The target was an Hpt domain protein from Methyloligella, possibly a single domain of a longer chain. The site lay mostly on helices and mixed hydrophobic side chains with charged ones.

Target sequence: MPTPSDSVRRAEAAVEALSPSFRAWLGEEVQALVEACRAAETEDFSIESRQGIYLSAHTLKGQASTLGQPQIAKLAASLCRLLGHWRPSEDYRELAAEHVAAIDGVYRRNDPEIANRLAYALVQEMNRRTDALLDAPAESE

Starting binder, a nanobody: QVQLQESGGGLVQAGGSLRLSCAVSGIILSTYFNYWYRQAPGKQRELVAIITRSGLTVYADSAKGRFTISRDNTKNTVYLQMDNLKPEDTAVYYCNADRFSDDYWGQGTQVTVSS

Here is the predicted structure of the unmutated complex.
């Protein structure tokens, strides 16, 4: 078995060598999420189209922090929560689309200072609005 | 057709103020992230301020405390109030509306700050 020192050294070298590949890989997942969201909008967020969003969001939730984007992982987790407690309404559809826009907006900002500030603000706002929506009484008929 | 039209630039003495406007047609601006960028001669375009779809604001350090981004959804217009201007703020200022792969830019407005 490799020693902890060897494993850490190898992982750090691989991360540095793959930094451009990290961004490209993350970008592909963000693009897939965006495309899934567009498809869902044309289908009024059908069950099938929401599954497409969920697949991409779940991948980002699980991978983005390891790829250096923990705020995208948090946004994706909030989106997964919203999709997992889905109640069909315009408020749910709008908030799902706003999560996707937030993830895309954070990903597209290359300035680390601005990206961190934007990401922190968006995580707080998305979590707050998702909590409020999930805590609201269900509308009858 | 989507159109973003900046205005409000011009020549101002250091310490002065300008208010830039970006009037937008063809899209609903509040459904986009709205940005102000600037580009000085020979330099790369840099982000100045962001207003999010929900109205939260974020600023670059160079703008913080001096510039204020705002949006009037009824006029479909985003603004940049620039106070205590310095010669280093001299640049062409661009507004940008960004959502997914929709990425719209204005033509820019010149701001020149003299000593």
């Amino acid at each position: 078995m490799p020693t902890p020192s060897d494993s850490v050294r190898r992982a750090e070298a691989a991360v540095e060598a793959l930094s451009p590949s990290f961004r490209a890989w993350l970008g592909e997942e963000v693009q897939a999420l965006v495309e899934a969201c567009r498809a869902a909008e044309t289908e009024d967020f059908s069950i099938e189209s929401r599954q497409g969003i969920y697949l991409s969001a779940h991948t980002l939730k699980g991978q983005a922090s390891t790829l250096g984007q923990p705020q995208i992982a948090k946004l994706a987790a909030s989106l997964c929560r919203l999709l997992g407690h889905w109640r069909p309404s315009e408020d749910y559809r709008e908030l799902a689309a706003e999560h996707v826009a937030a993830i895309d907006g954070v990903y597209r900002r290359n300035d680390p200072e601005i990206a961190n500030r934007l990401a922190y603000a968006l995580v707080q706002e998305m979590n707050r609005r998702t909590d409020a929506l999930l805590d609201a009484p269900a509308e009858s008929e | 057709q989507v159109q973003l039209q900046e205005s409000g630039g011009g020549l101002v003495q250091a310490g002065g103020s300008l208010r830039l406007s970006c009037a937008v047609s063809g899209i609903i601006l509040s459904t986009y992230f709205n940005y102000w960028y600037r580009q000085a001669p020979g330099k790369q375009r840099e982000l100045v301020a962001i207003i999010t779809r929900s109205g939260l604001t974020v600023y670059a350090d160079s703008a913080k405390g001096r510039f204020t981004i705002s949006r009037d959804n009824t006029k479909n217009t985003v603004y940049l109030q620039m106070d205590n201007l310095k010669p280093e703020d001299t640049a062409v200022y661009y507004c940008n509306a960004d959502r997914f792969s929709d990425d719209y830019w204005g033509q820019g407005t010149q701001v020149t700050v003299s000593s």

Residues are numbered sequentially along each chain, not by an antibody convention, and every swap was made in the binder. All structures and effects on binding were computed, and none was measured.

## Design 1: F33L

The starting nanobody could not be placed reliably on the target, so F33 in CDR1 had no known partners. F33L rendered it a weaker predicted binder. Its placement stayed uncertain, leaving no contacts to explain the drop.

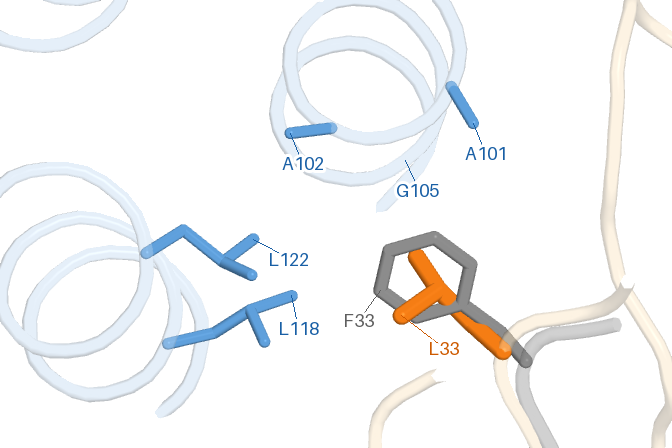
F33L, with the old side chain gray, the new one orange, and target residues including A101, G105 and L122 blue. Each close-up shows one of several predicted models, with close polar atoms joined by dashes; some don't hold up in repeat predictions, and the text doesn't count them.

## Design 2: F100N

F100 in CDR3 likewise had no assignable contacts. Upon F100N, the complex was predicted to form about as readily. Neither version docked convincingly, so the tie said little about this position, and the starting design stayed.

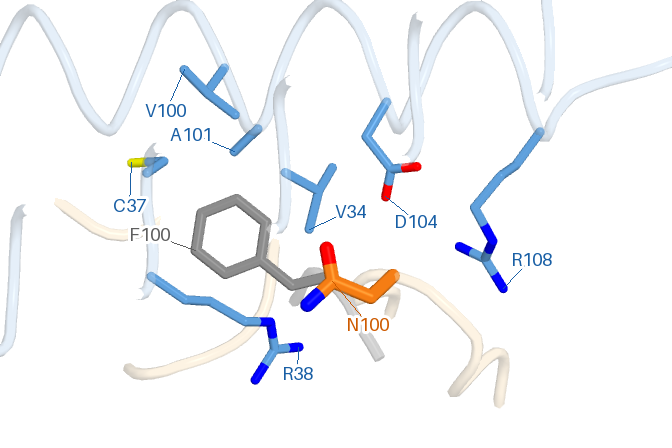
F100N, with target residues including V34, R38, V100 and D104.

## Design 3: Y32H and D103S

Y32H in CDR1 came together with D103S in CDR3, again at positions with no known partners. The pair outperformed the start in predicted binding and became the best design so far. The nanobody now had a defined position, but neither new residue touched the target consistently. The effect may have been indirect, and neither swap could be credited alone.

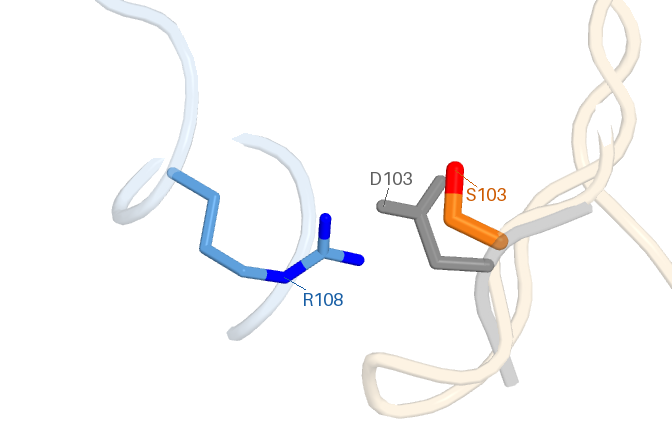
D103S, with target R108.

## Design 4: S54V

S54 in CDR2 grazed the target's E98, E125 and R129. Given S54V, the binder was expected to bind worse, and serine stayed. The model no longer settled on a placement. Perhaps this version of the interface could not accommodate a branched side chain there.

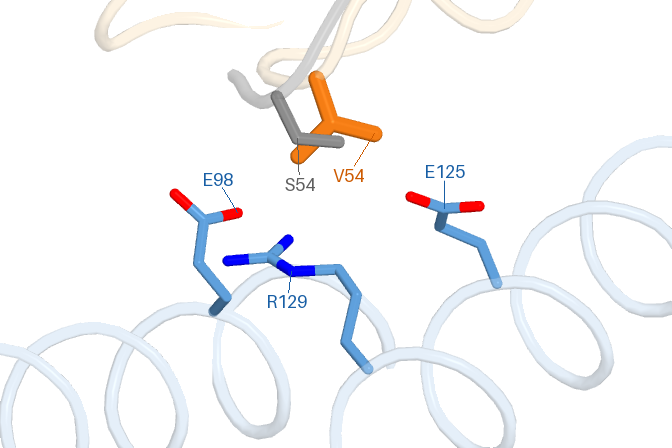
S54V, with target E98, E125 and R129.

## Design 5: L56V

L56 in CDR2 rested against the target's A121 and L122. Following L56V, predicted binding was tighter, and the swap was kept. Valine lay against target E125, while the binder's T52 gained contact with target L122 and its F100 with target D104. The shorter side chain probably let the loops seat more closely.

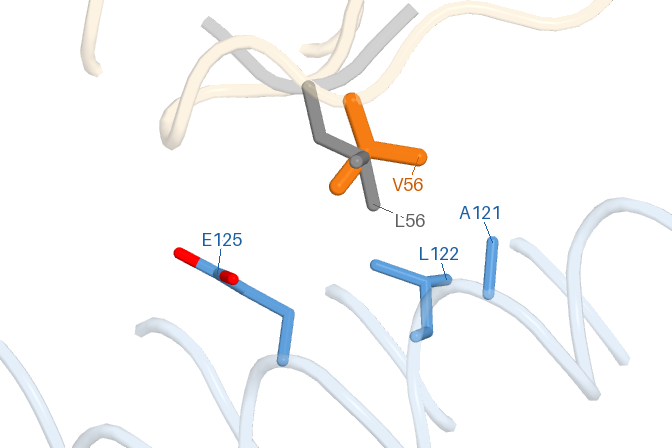
L56V, with target A121, L122 and E125.

## Design 6: T31I

T31 in CDR1 made no lasting contact with the target. T31I rendered the binder far more potent in the prediction and was carried forward. Isoleucine made no lasting contact either. However, binder F33 left target L122 and met G105, and binder R99 approached the like-charged target R38. These shifts hardly explained so large a gain, which may have come from a change in loop shape.

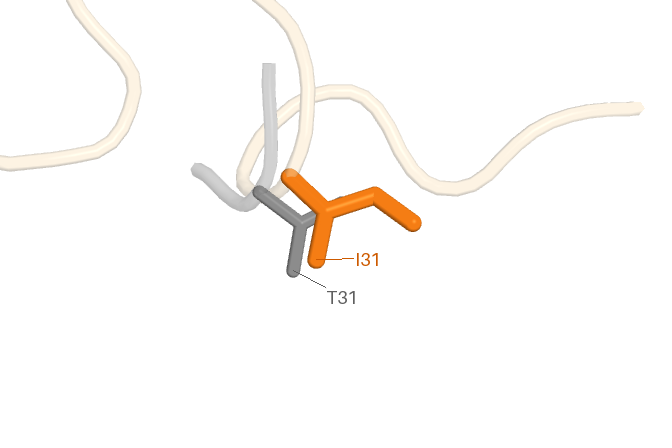
T31I, with no target residue near enough to draw.

## Design 7: F33R

The binder's F33 now lay over the target's A101 and G105. Upon F33R, the modelled complex formed far less readily, so phenylalanine stayed. No reliable placement remained. Alanine and glycine leave a flat, largely nonpolar patch on a helix, which presumably suited a ring better than a charge.

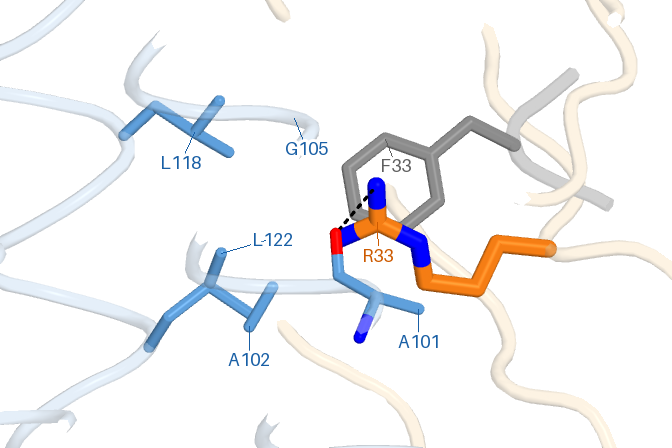
F33R, with target residues including A101, G105 and L122.

## Design 8: F33W, T52A, F100I and S101L

This design combined F33W, T52A, F100I and S101L. F33 had covered target A101 and G105, T52 had met target L122, and S101 had brushed target R38 and R108. F100 had nestled among target V34, R38, V100 and D104, with a backbone hydrogen bond to R108.

In predicted binding, the set fell far below the best design so far and was dropped. The nanobody lost its defined position. Reshaping several packing residues at once probably spoiled the fit, though no single swap could be blamed.

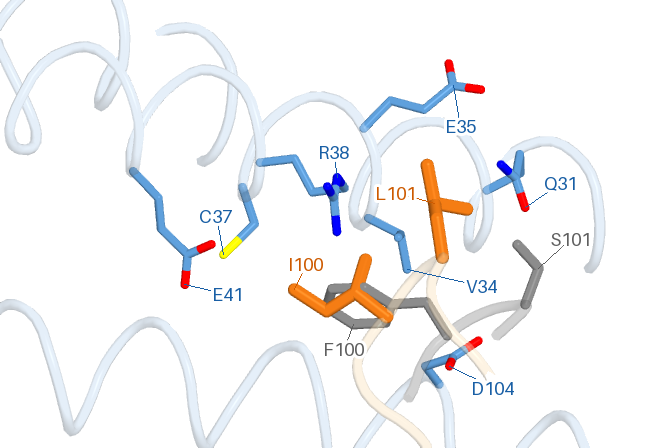
F100I and S101L, with target residues including V34, C37, R38 and D104.

## Design 9: S101E

S101 in CDR3 only skimmed the target's R38 and R108. Given S101E, the binder was expected to bind about the same, and the swap was not kept. Glutamate formed a salt bridge with target R38, but binder Y35 lost its hydrogen bond to target R109, and binder D98 its salt bridge to target R108. Gain and losses seemed to cancel.

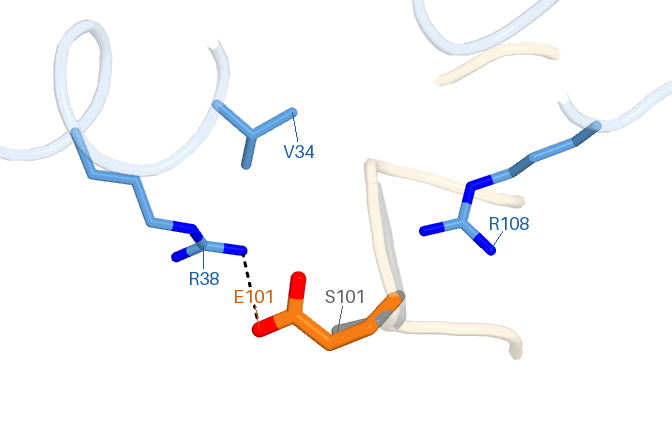
S101E, with target V34, R38 and R108.

## Design 10: D98W

D98 in CDR3 held a salt bridge with the target's R108. Following D98W, predicted binding was far weaker, and aspartate stayed. Tryptophan leaned on R108 but could not pair with its charge. Binder R53 also lost its salt bridge to target E94, and F33 slid from target G105 to L122. The bulky ring probably both cost a charge pair and displaced the other loops.

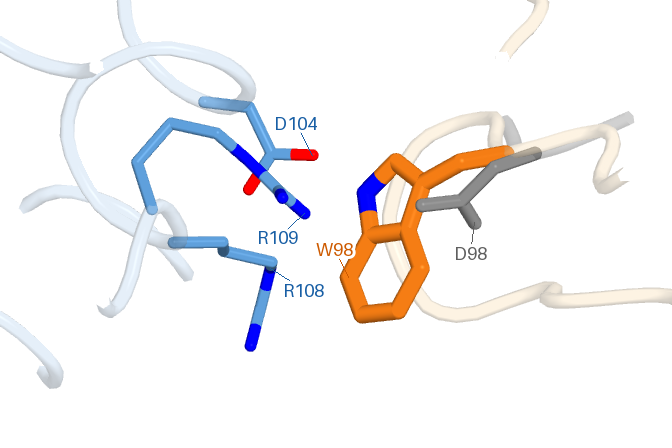
D98W, with target D104, R108 and R109.

## Design 11: T52L and D102K

T52 in CDR2 touched the target's L122, and D102 in CDR3 paired with its R38. Together, T52L and D102K rendered the binder far less potent in the model and were discarded. No dependable placement emerged. Lysine could have repelled R38, or leucine crowded L122, but the effects could not be separated.

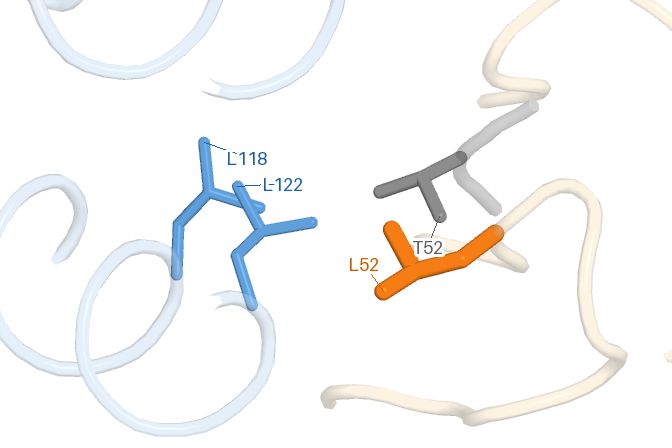
T52L, with target L118 and L122.

## Design 12: R53S

R53 in CDR2 formed a salt bridge with the target's E94 and stretched across its A97, E98 and A101. Upon R53S, the complex was predicted to form more readily, making this the best design so far.

Serine only grazed target E98 and A101, and binder Y35 lost its hydrogen bond to target R109. However, F33 added target L122, F100 traded target D104 for C37, and R99 drew away from target R38. Removing the long arginine may have improved packing and eased repulsion enough to outweigh the lost bonds.

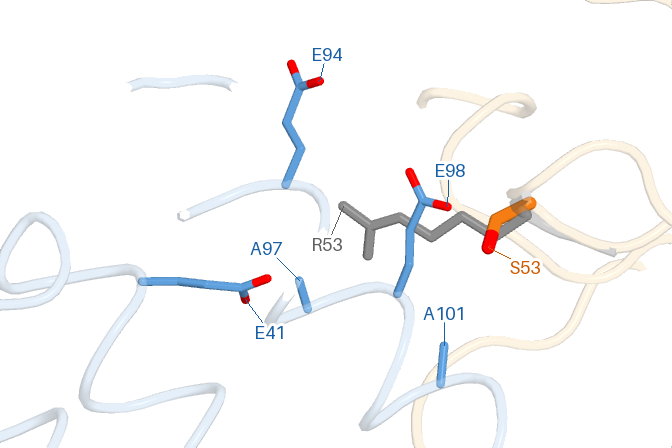
R53S, with target residues including E94, A97, E98 and A101.

## Design 13: F33R and S101D

The binder's F33 spanned target A101, G105 and L122, while its S101 hydrogen-bonded to target R108. F33R with S101D underperformed the best design so far by a wide predicted margin and was rejected.

D101 paired with target R38. R33 formed a salt bridge with target D104 and hydrogen-bonded to the backbone of A101, but it lost L122 and sat near the positive R108. Given the earlier result for F33R alone, arginine was the likelier cause, its polar bonds apparently a poor substitute for the ring.

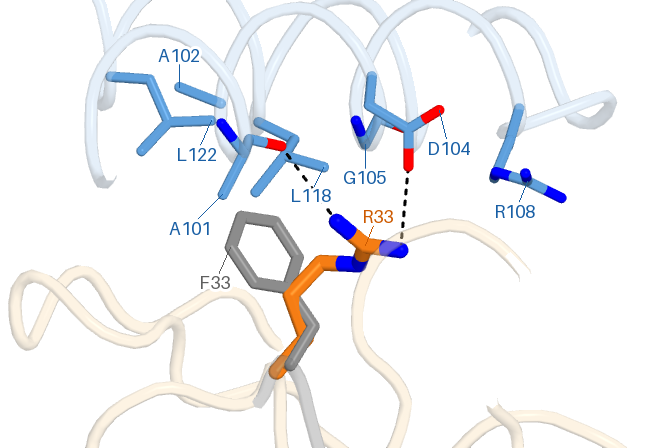
F33R, with target residues including A101, D104, G105 and R108.

## Design 14: R99H

R99 in CDR3 made a salt bridge with the target's E41. Given R99H, the binder was expected to bind worse, so arginine stayed. Histidine made only glancing contact with target R38, and binder F100 slipped from target C37 back to D104. Shorter and mostly uncharged, histidine presumably could not sustain the pairing with E41.

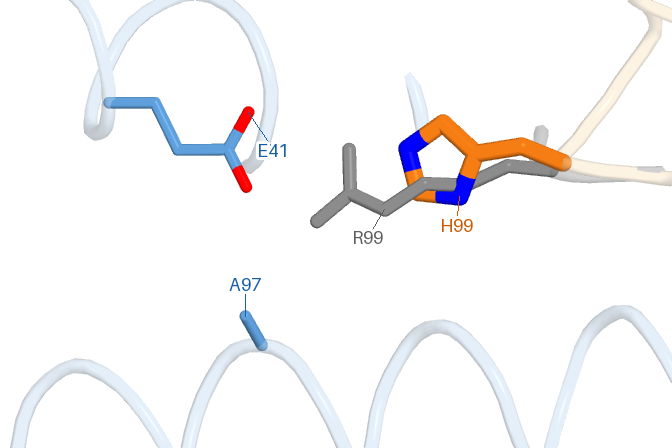
R99H, with target E41 and A97.

## Design 15: F33L

The binder's F33 still covered the target's A101, G105 and L122. Following F33L, modelled binding was far weaker, and the swap was dropped. Leucine scarcely reached A101 and G105 and missed L122, which binder V56 also lost. Hydrophobicity alone seemed insufficient without the ring's breadth and reach.

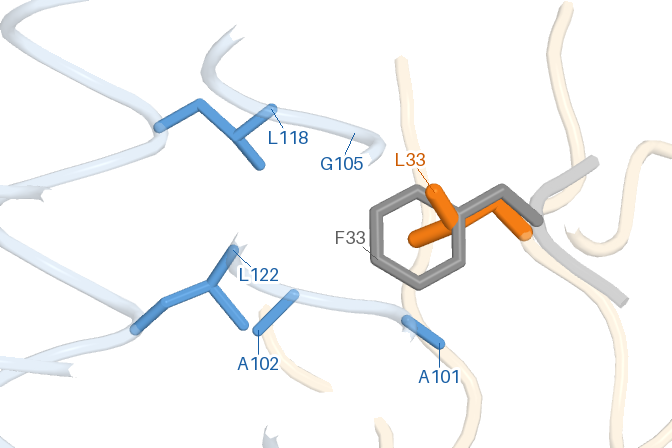
F33L, with target residues including A101, G105 and L122.

## Design 16: L29I, S54V, D98E and S101D

This design combined L29I, S54V, D98E and S101D. L29 in CDR1 had no stable partner, and S54 lightly touched target E98, L122, E125, M126 and R129. The binder's D98 by now only brushed target R108, to which S101 hydrogen-bonded. The swaps rendered the binder more potent in the prediction and were kept.

I29 still had no stable partner. V54 packed against target E98, E125, M126 and R129, with a backbone hydrogen bond to R129. The binder's E98 and D101 formed salt bridges with target R109 and R38, respectively. Hydrogen bonds also appeared from binder Y35 to target R109 and from binder S53 to target E98.

No swap could take sole credit. S54V had hurt earlier, so either the intervening changes had made room for it or its companions outweighed its cost.

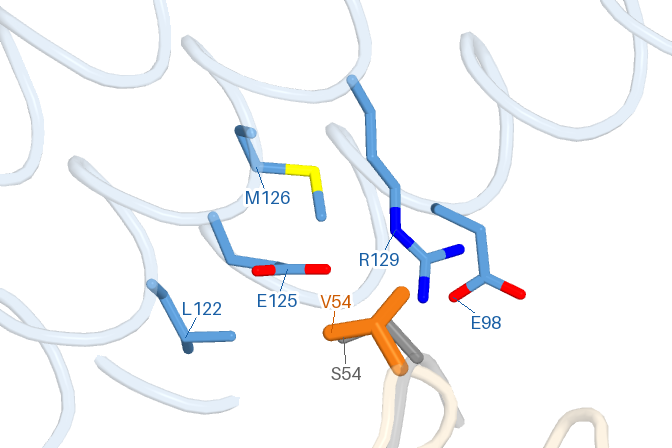
S54V, with target E98, L122, E125, M126 and R129.

## What the target wanted

Design 16 was the best overall, with a confidently modelled interface and far better predicted binding than the start. It carried L29I, T31I, Y32H, R53S, S54V, L56V, D98E, S101D and D103S.

Final sequence: QVQLQESGGGLVQAGGSLRLSCAVSGIIISIHFNYWYRQAPGKQRELVAIITSVGVTVYADSAKGRFTISRDNTKNTVYLQMDNLKPEDTAVYYCNAERFDDSYWGQGTQVTVSS

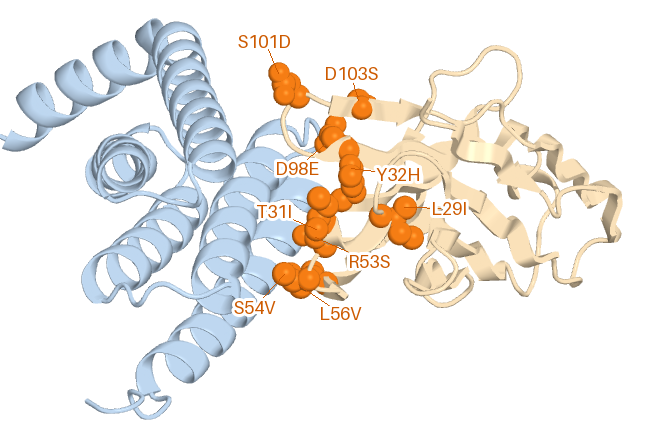
The final complex, with the target pale blue, the binder pale orange, and side chains changed from the start as orange spheres.

The predictions favored phenylalanine at binder position 33, spanning target A101, G105 and L122. A second ring, F100, sat among target V34, C37, R38, V100, A101 and D104, though it was never swapped alone in a well-placed binder. In CDR2, compact residues suited the site: serine at 53 and valine at 56 each helped, alongside T52 and V54. The binder's L47 and V58 extended the packing to target I114.

Around this core, the favored design matched charges. Binder acids at 98, 101 and 102 faced target R109 and R38, D61 met target R117, and R99 met target E41, while Y35 and Y37 hydrogen-bonded to target R109. Isoleucine at binder position 31 mattered greatly despite lacking a steady contact.

The predictions argued against leucine or arginine at 33, tryptophan at 98 and histidine at 99, and less directly against lysine at 102. They gave no automatic reward for an extra salt bridge, particularly when it cost packing or other bonds.